# Designing an antibody Fv against primosomal protein N'

The target is primosomal protein N' (replication factor Y), annotated as a superfamily II helicase from Enterobacterales; the sequence used here may be a single domain. Its binding site combines strands bearing hydrophobic side chains with loops that offer prolines, acidic residues and backbone groups.

Target sequence: MDAYCPDCQQPMVWRASDRQQGTQHSGNDQYYCEACQRDFLRLALCPECEPPLQVLRACGAENYLCTNGHGLISRSRVVVRYQPQ

Starting Fv: VH: EVQLVESGGGLEQPGGSLRLSCAGSGFTFSESALTWVRQAPGKGLEWVSSIGRSEDSTYYADSVKGRFTISRDNSKNTLYLQMNSLRAEDTAVYYCAKISYGVYSPKDPGDGHVWGQGTTVTVSS VL: DIVMTQSPLSLPVTPGEPASISCRSSQSLLYSVGVNFLDWYLQKSGQSPQLLIYLGSYRFSGVPDRFSGSGSGTDFTLKISRVEAEDVGFYYCMQLLQVSVTFGQGTKLEIK

In silico complex, binder last:
Amino acid sequence: MDAYCPDCQQPMVWRASDRQQGTQHSGNDQYYCEACQRDFLRLALCPECEPPLQVLRACGAENYLCTNGHGLISRSRVVVRYQPQ
Amino acid sequence: EVQLVESGGGLEQPGGSLRLSCAGSGFTFSESALTWVRQAPGKGLEWVSSIGRSEDSTYYADSVKGRFTISRDNSKNTLYLQMNSLRAEDTAVYYCAKISYGVYSPKDPGDGHVWGQGTTVTVSS
Amino acid sequence: DIVMTQSPLSLPVTPGEPASISCRSSQSLLYSVGVNFLDWYLQKSGQSPQLLIYLGSYRFSGVPDRFSGSGSGTDFTLKISRVEAEDVGFYYCMQLLQVSVTFGQGTKLEIK
């Protein structure tokens, strides 16, 4: 799934996370827009109540959990925010 | 222009009921989580209740649970707070707010963050 | 619920001097480096709260650059580099990591 810059709508380049820092989200969370020369952080939000989703990783799968009672959220329903850094 | 406008405040006696309304405009109402926050005279901000995109996704502060009911009517772009069994400590200005985050837009980096002007509820004998 | 604790609760400041307000949360609000689910508000007398800083450190549109937010995890600071008369009011931190949004107690900033 391609990530598109919210400023210019060009495709962005994924950047590997340098480290885990006790965050709620791990893995493919940082993106770079070459056209804007700007970094963005991918936030995965609950489509029902809007707080951030917990990311669960097991056996090569990535699942999204809403801890406010909405359970597992399919990847296609996740609200994605690309927050400029 | 993104707006929230509250109405329905007034004077009630303890044990009485009021229904607050909040009309939204300038954003996709049905896709937004919405929140009631109150402020007693001379006091700080206190979360009261939130409703998610789904009408069944409702959340309440312990101080109002069982007495207040949040609801929404997306066909009217309106949020409601039904307040029953009112107490003197429910006296406050009640704000309707859109304060959570969604898809980032450079035209609205705060994601349509908005508070209404408030409606006053007074509960006294 | 996540408890938010502000200090000081009363902050008299001489105009032109800096001011600093602390906010601590009972749980980490960190989403990722540079993003914490914490907002700062100013409420002027007789008005609705107005957003100053969002996601920990981002200044909201139209907010003067003398306002800045910093911190991460459980400890956050709002700084005003040079206090002006229009900055008088109550300041609140707010977490929105959880749907049960919670506020700090508020800090009254006033000119002495």

Binder residues carry H: or L: for the heavy or light chain and are numbered sequentially along each. Unprefixed residues belong to the target. All structures and binding outcomes here come from computation, and none has been measured.

Initially, the heavy chain meets Glu48, Glu50, Asn68, His70 and Arg81, while the light chain covers Leu41, Leu43, Leu45, Pro52 and Gln83. Each variant is built on the running best and compared with it.

## H:S57N, H:D111E and L:Y58N

Consider H:S57N, H:D111E and L:Y58N, which together are predicted to worsen binding greatly. In the starting design, H:Ser57 in CDR-H2 hydrogen-bonds to His70, and H:Asp111 grazes Arg81. L:Tyr58 lies against Gln83 and bonds to the Pro84 backbone. The variant cannot be placed reliably, so its contacts offer no explanation. The starting design stays.

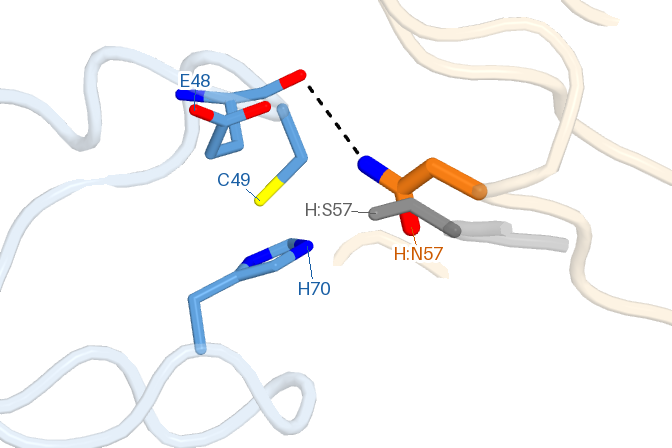
H:S57N near Glu48, Cys49 and His70, with the old side chain gray, the new one orange and target residues blue. The close-ups each come from a single predicted structure, whose polar contacts are dashed; the discussion ignores those that don't recur across predictions.

## H:E31K, H:G102Y and L:Y31D

Carrying H:E31K, H:G102Y and L:Y31D, the Fv is predicted to be a far weaker binder than the running best. Beforehand, H:Glu31 skims Glu50 and the H:Gly102 backbone bonds to Arg81. L:Tyr31 in CDR-L1 nestles among His25, Leu43 and Pro52 and bonds to the Ala44 backbone. A short, charged aspartate plausibly suits that largely nonpolar patch poorly, but no dependable structure emerges to check this. The mutations are dropped.

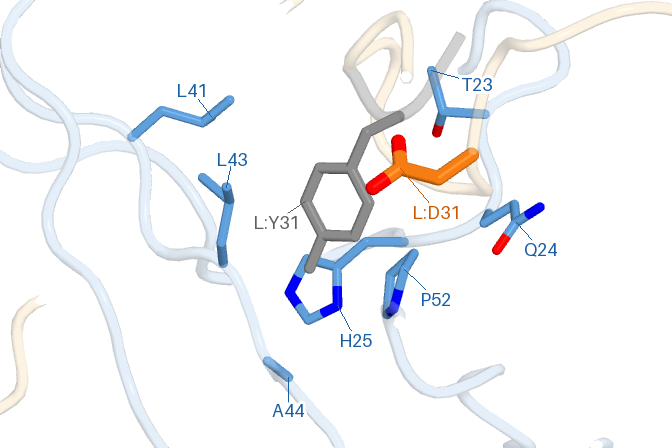
L:Y31D laid onto the earlier pose, near His25, Leu43, Ala44 and Pro52.

## H:R53W and H:G102Y

In terms of predicted binding, H:R53W with H:G102Y is a large step backward from the running best. H:Arg53 normally rests against Glu48, their backbones hydrogen-bonded. Tryptophan removes a positive charge beside this acidic loop, while tyrosine may restrict the CDR-H3 backbone that reaches Arg81. Either could matter, and the new pose is uncertain. Neither is kept.

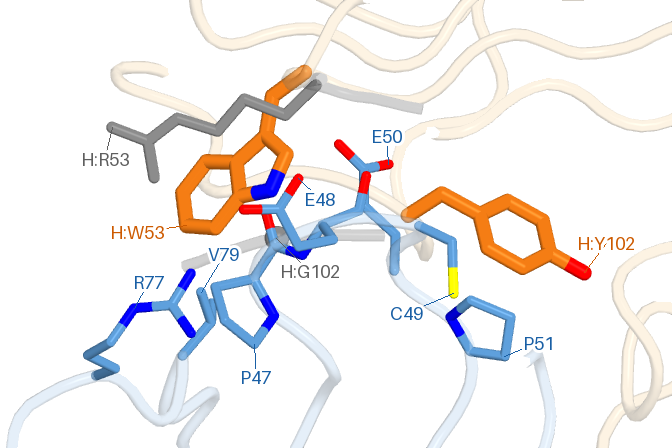
H:R53W and H:G102Y laid onto the earlier pose, near Pro47, Glu48, Glu50 and Arg77.

## L:V33T and L:Y58N

In the L:V33T and L:Y58N variant, the modelled bond with the target is weaker than in the running best. The original residues hold the target's C-terminal end, L:Val33 through a backbone hydrogen bond to Gln85 and L:Tyr58 at Gln83 and Pro84. Losing the aromatic ring may loosen that hold, although the new contacts cannot be assigned. The starting design remains.

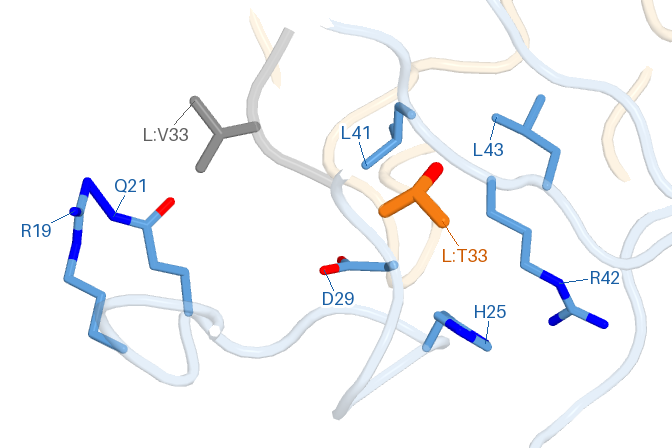
L:V33T laid onto the earlier pose, near Arg19, Asp29 and Arg42.

## H:Y101R, L:V33T and L:Y58N

Following H:Y101R, L:V33T and L:Y58N, the complex shows improved predicted binding. The pose shifts: where H:Tyr101 in CDR-H3 leans on Arg81, H:Arg101 lies against Leu45, Glu50 and Pro51. L:Thr33 now contacts Arg42 and bonds to its backbone, while L:Asn58 only brushes Pro84. Elsewhere, H:Gly102 loses its bond to Arg81, the H:Val103 backbone gains one to Gln83, and L:Tyr31 gains one to the Leu53 backbone.

Only H:Y101R separates this variant from the previous one, so arginine earns the credit in this background. Its long aliphatic stem probably suits leucine and proline while its charge complements Glu50. All three mutations enter the running best.

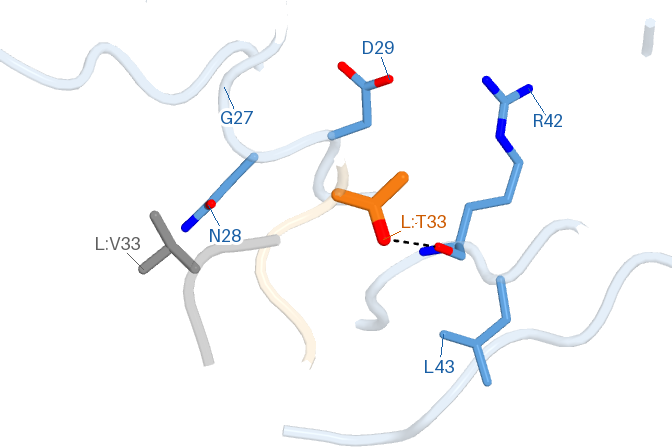
L:V33T near Asp29, Arg42 and Leu43, with the old binder laid onto the new pose.

## L:S32L and L:G34Y

Carrying L:S32L and L:G34Y, the modelled complex appears less stable than the running best. The small originals lightly touch the target, L:Ser32 at Val55 and L:Gly34 at Asn28 and Leu41. Leucine makes only glancing contacts, and tyrosine settles against Leu41. However, L:Tyr31 loses its packing with Leu43, as does H:Arg53 with Glu48. Added bulk in CDR-L1 may displace more useful contacts. Both mutations are discarded.

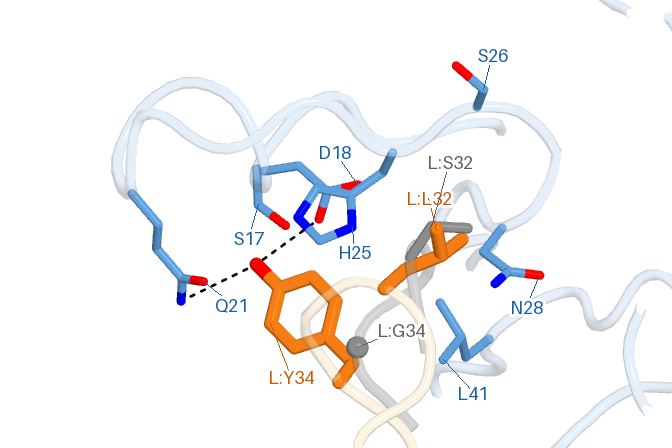
L:G34Y and L:S32L near His25, Ser26, Asn28 and Leu41.

## H:G102Q, H:Y104Q and L:S32L

Consider H:G102Q, H:Y104Q and L:S32L, which together are expected to worsen binding. H:Gln102 reaches Leu43 and Arg81 where glycine makes little contact, and L:Leu32 presses more closely on Val55. Yet H:Gln104 keeps only Pro6, giving up the tyrosine's contact with Arg81. L:Thr33 also leaves Arg42, and L:Leu97 leaves Pro52. These losses apparently outweigh the new packing, and the running best stands.

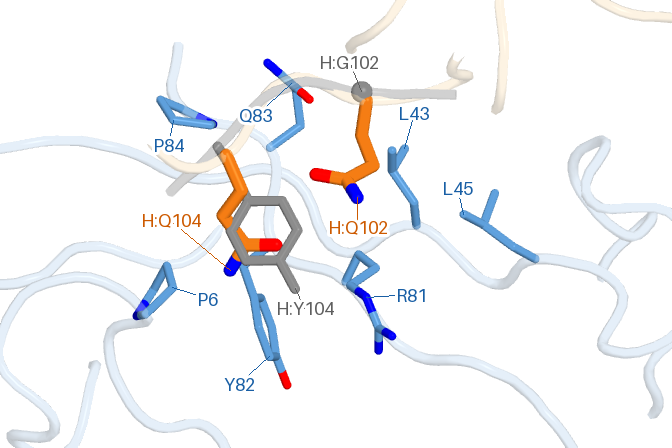
H:Y104Q and H:G102Q near Pro6, Leu43, Arg81 and Gln83.

## H:R53Y and H:S54Y

Carrying H:R53Y and H:S54Y, the Fv is predicted to bind far more weakly than the running best. H:Arg53 bonds to the backbones of Pro47 and Glu48, and the H:Ser54 backbone also bonds to Glu48. Adjacent aromatic rings may prevent such a close approach, though the variant yields no trustworthy pose. Arginine and serine stay.

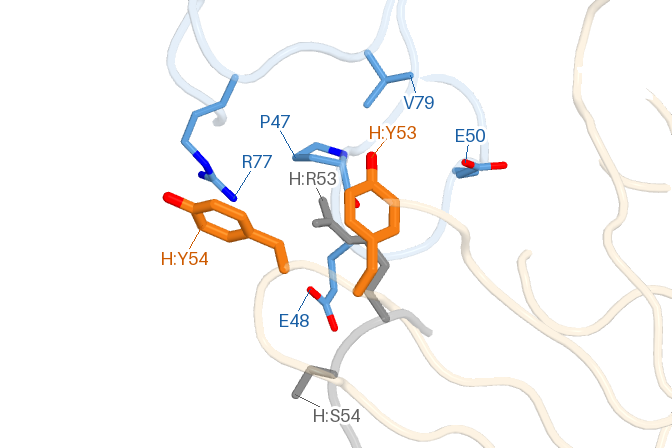
H:R53Y and H:S54Y near Pro47, Glu48, Glu50 and Arg77.

## L:L55S and L:V99E

In terms of computed binding, L:L55S with L:V99E is a step backward from the running best. In CDR-L2, L:Ser55 trades leucine's packing against Gln83 for a hydrogen bond. In CDR-L3, L:Val99 fits against Pro51 and Asn68, which glutamate merely skims. Both sites probably prefer nonpolar contact, although their effects cannot be separated. Neither mutation is kept.

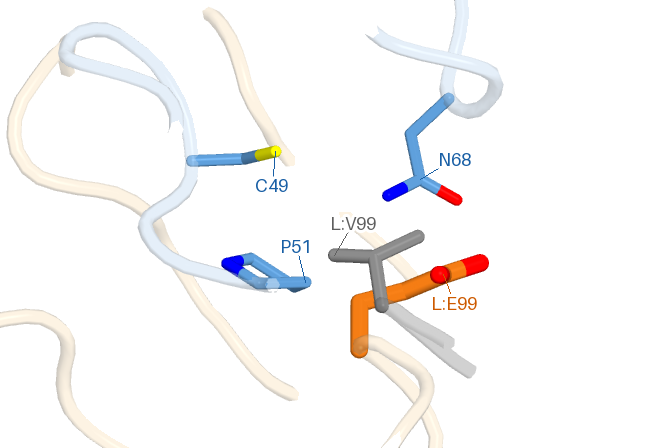
L:V99E near Cys49, Pro51 and Asn68.

## H:R101Y, H:Y104E and H:K107R

In the H:R101Y, H:Y104E and H:K107R variant, predicted binding is much weaker than in the running best. It removes the arginine at Leu45, Glu50 and Pro51, the ring against Pro6 and Arg81, and the lysine bonded to the Asp7 backbone. Its own contacts are unresolved. The result fits a preference for H:Arg101 without isolating it, and nothing is carried forward.

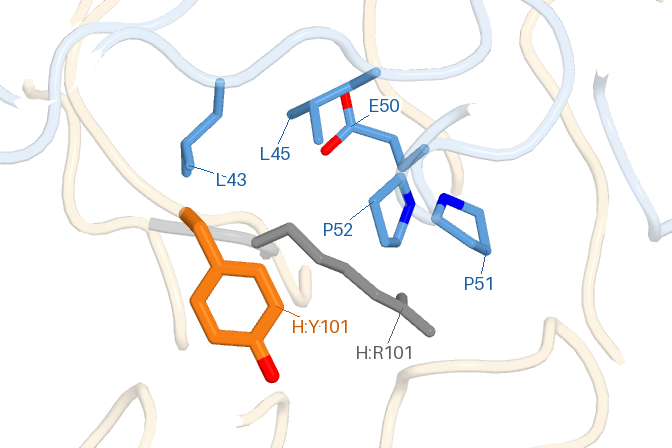
H:R101Y near Leu45, Glu50 and Pro51.

## H:R101D and L:T33W

Following H:R101D and L:T33W, the complex shows severely impaired predicted binding. Aspartate would put a negative charge beside Glu50, and tryptophan replaces the small threonine bonded to the Arg42 backbone. Repulsion and crowding are plausible, but remain guesses without a reliable pose. Both mutations are dropped.

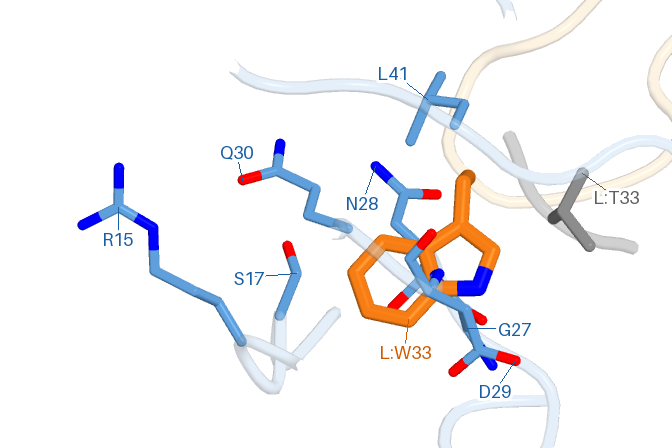
L:T33W laid onto the earlier pose, near Asn28, Asp29 and Leu41.

## H:A33F, H:S57N and L:G34N

Carrying H:A33F, H:S57N and L:G34N, the modelled complex appears far less stable than the running best. H:Phe33 in CDR-H1 meets Cys49 and Glu50, just as alanine does. H:Asn57 bonds to the Glu48 backbone in place of serine's bond to His70, and L:Asn34 loses even glycine's slight contacts. Meanwhile, H:Arg53 lets go of Glu48, and H:Tyr59 loses its bond to Asn68. The larger side chains may unseat CDR-H2. The running best is unchanged.

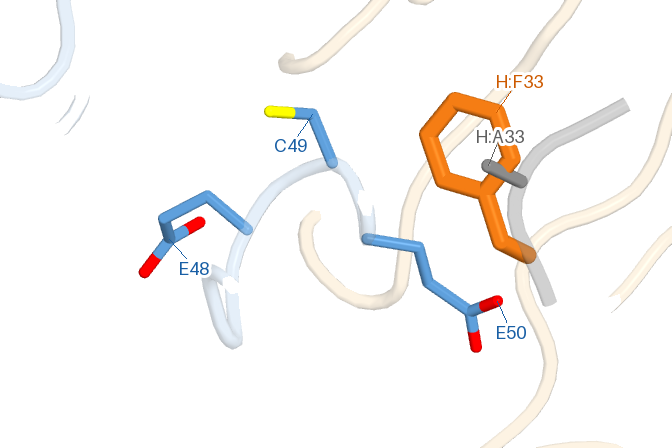
H:A33F near Glu48, Cys49 and Glu50.

## H:E55G and H:D108N

Consider H:E55G and H:D108N, which together are predicted to improve binding. Neither position does much directly. H:Gly55 brushes Glu48 where glutamate has no lasting contact, and H:Asn108 gives up aspartate's light touch on Arg81. Nearby, H:Ser54 gains a hydrogen bond to Glu48, H:Ser100 gains one to Arg81, and H:Pro106 meets Pro84. Shedding negative charge may ease the approach to the acidic loop, though neither mutation is tested alone. Both join the running best.

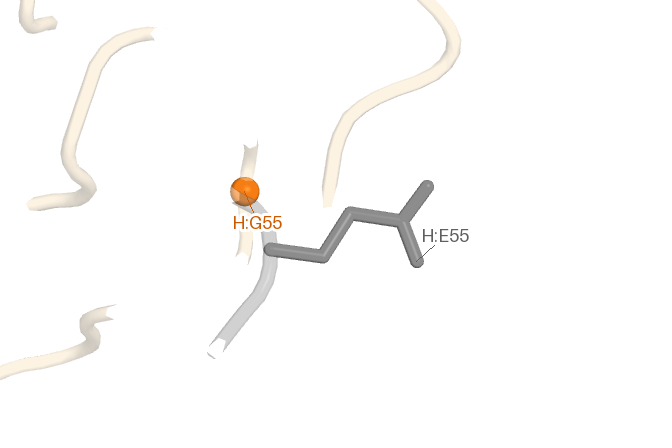
H:E55G, with no target residue close enough to be drawn.

## H:R101F and L:T33E

Carrying H:R101F and L:T33E, the Fv is expected to be a far weaker binder than the running best. Phenylalanine still covers Leu45, Glu50 and Pro51, but lacks arginine's charge and its backbone bond to Arg81. L:Glu33 abandons threonine's contacts with Asp29 and Arg42, only grazing Asp18, Gln20 and Gln85. Both changes may suit their acidic neighbours poorly, and neither is retained.

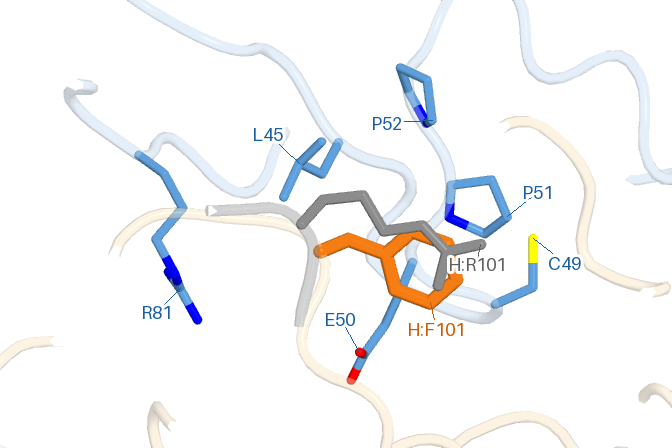
H:R101F near Leu45, Glu50, Pro51 and Arg81.

## H:H113D and L:S32G

In terms of predicted binding, H:H113D with L:S32G is an improvement over the running best. L:Ser32 only skims His25, Ser26 and Val55, whereas L:Gly32 forms a backbone-to-backbone hydrogen bond with Gly22, which L:Leu30 now also contacts. Glycine may let the two loops draw closer. Neither H:His113 nor H:Asp113 touches the target consistently, so contacts cannot explain any contribution there. Both mutations are kept.

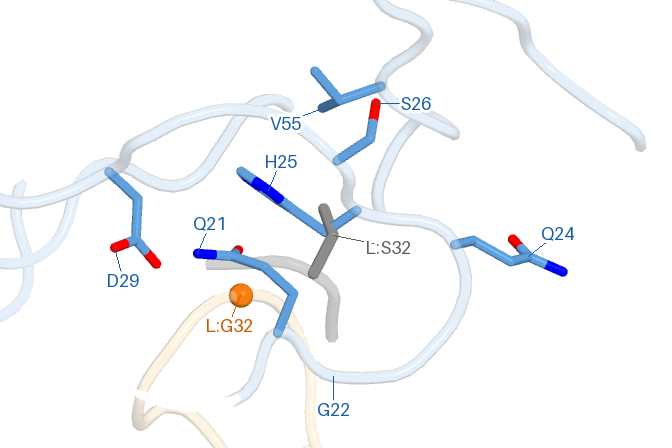
L:S32G near Gly22, His25, Ser26 and Val55.

## The final design and what the target favors

This last variant is the overall best, with a confidently modelled interface and far better predicted binding than the start. It carries H:E55G, H:Y101R, H:D108N, H:H113D, L:S32G, L:V33T and L:Y58N.

Final Fv: VH: EVQLVESGGGLEQPGGSLRLSCAGSGFTFSESALTWVRQAPGKGLEWVSSIGRSGDSTYYADSVKGRFTISRDNSKNTLYLQMNSLRAEDTAVYYCAKISRGVYSPKNPGDGDVWGQGTTVTVSS VL: DIVMTQSPLSLPVTPGEPASISCRSSQSLLYGTGVNFLDWYLQKSGQSPQLLIYLGSNRFSGVPDRFSGSGSGTDFTLKISRVEAEDVGFYYCMQLLQVSVTFGQGTKLEIK

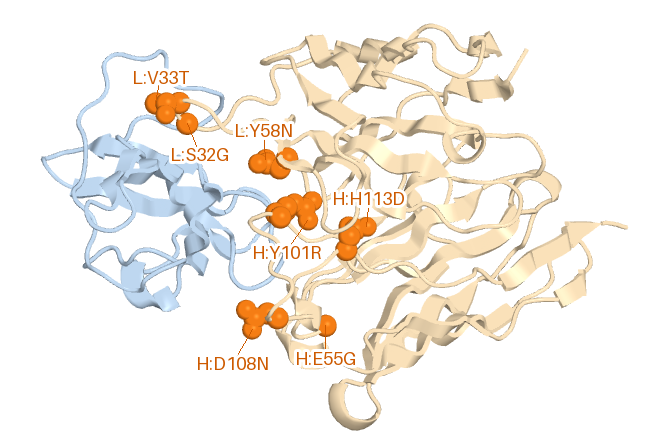
The final complex, with the target pale blue, the binder pale orange and side chains that differ from the start as orange spheres.

The predictions most clearly favor H:Arg101, a long, positive side chain across Leu45, Glu50 and Pro51. The other preferences are inferred from grouped mutations and contacts. The acidic loop appears to suit a small H:Ala33 and the hydrogen bonds of H:Arg53 and H:Ser54, while the hydroxyl-bearing H:Ser57 and H:Tyr59 hold His70 and Asn68.

In the light chain, the predictions favor aromatic L:Tyr31 and L:Phe37 over Leu43 and Pro52, flexible L:Gly32 beside Gly22, and small, polar L:Thr33, which now bonds to Arg19 and Asp29. Nonpolar side chains complete the interface: L:Val35 at Leu41 and Leu43, L:Leu55 at Gln83, and L:Leu97 and L:Val99 at Pro52 and Pro51.

The predictions disfavor added bulk where CDR-H1, CDR-H2 and CDR-L1 approach the target closely, larger replacements for H:Gly102, and acidic side chains facing the target's nonpolar patch or its own acidic residues.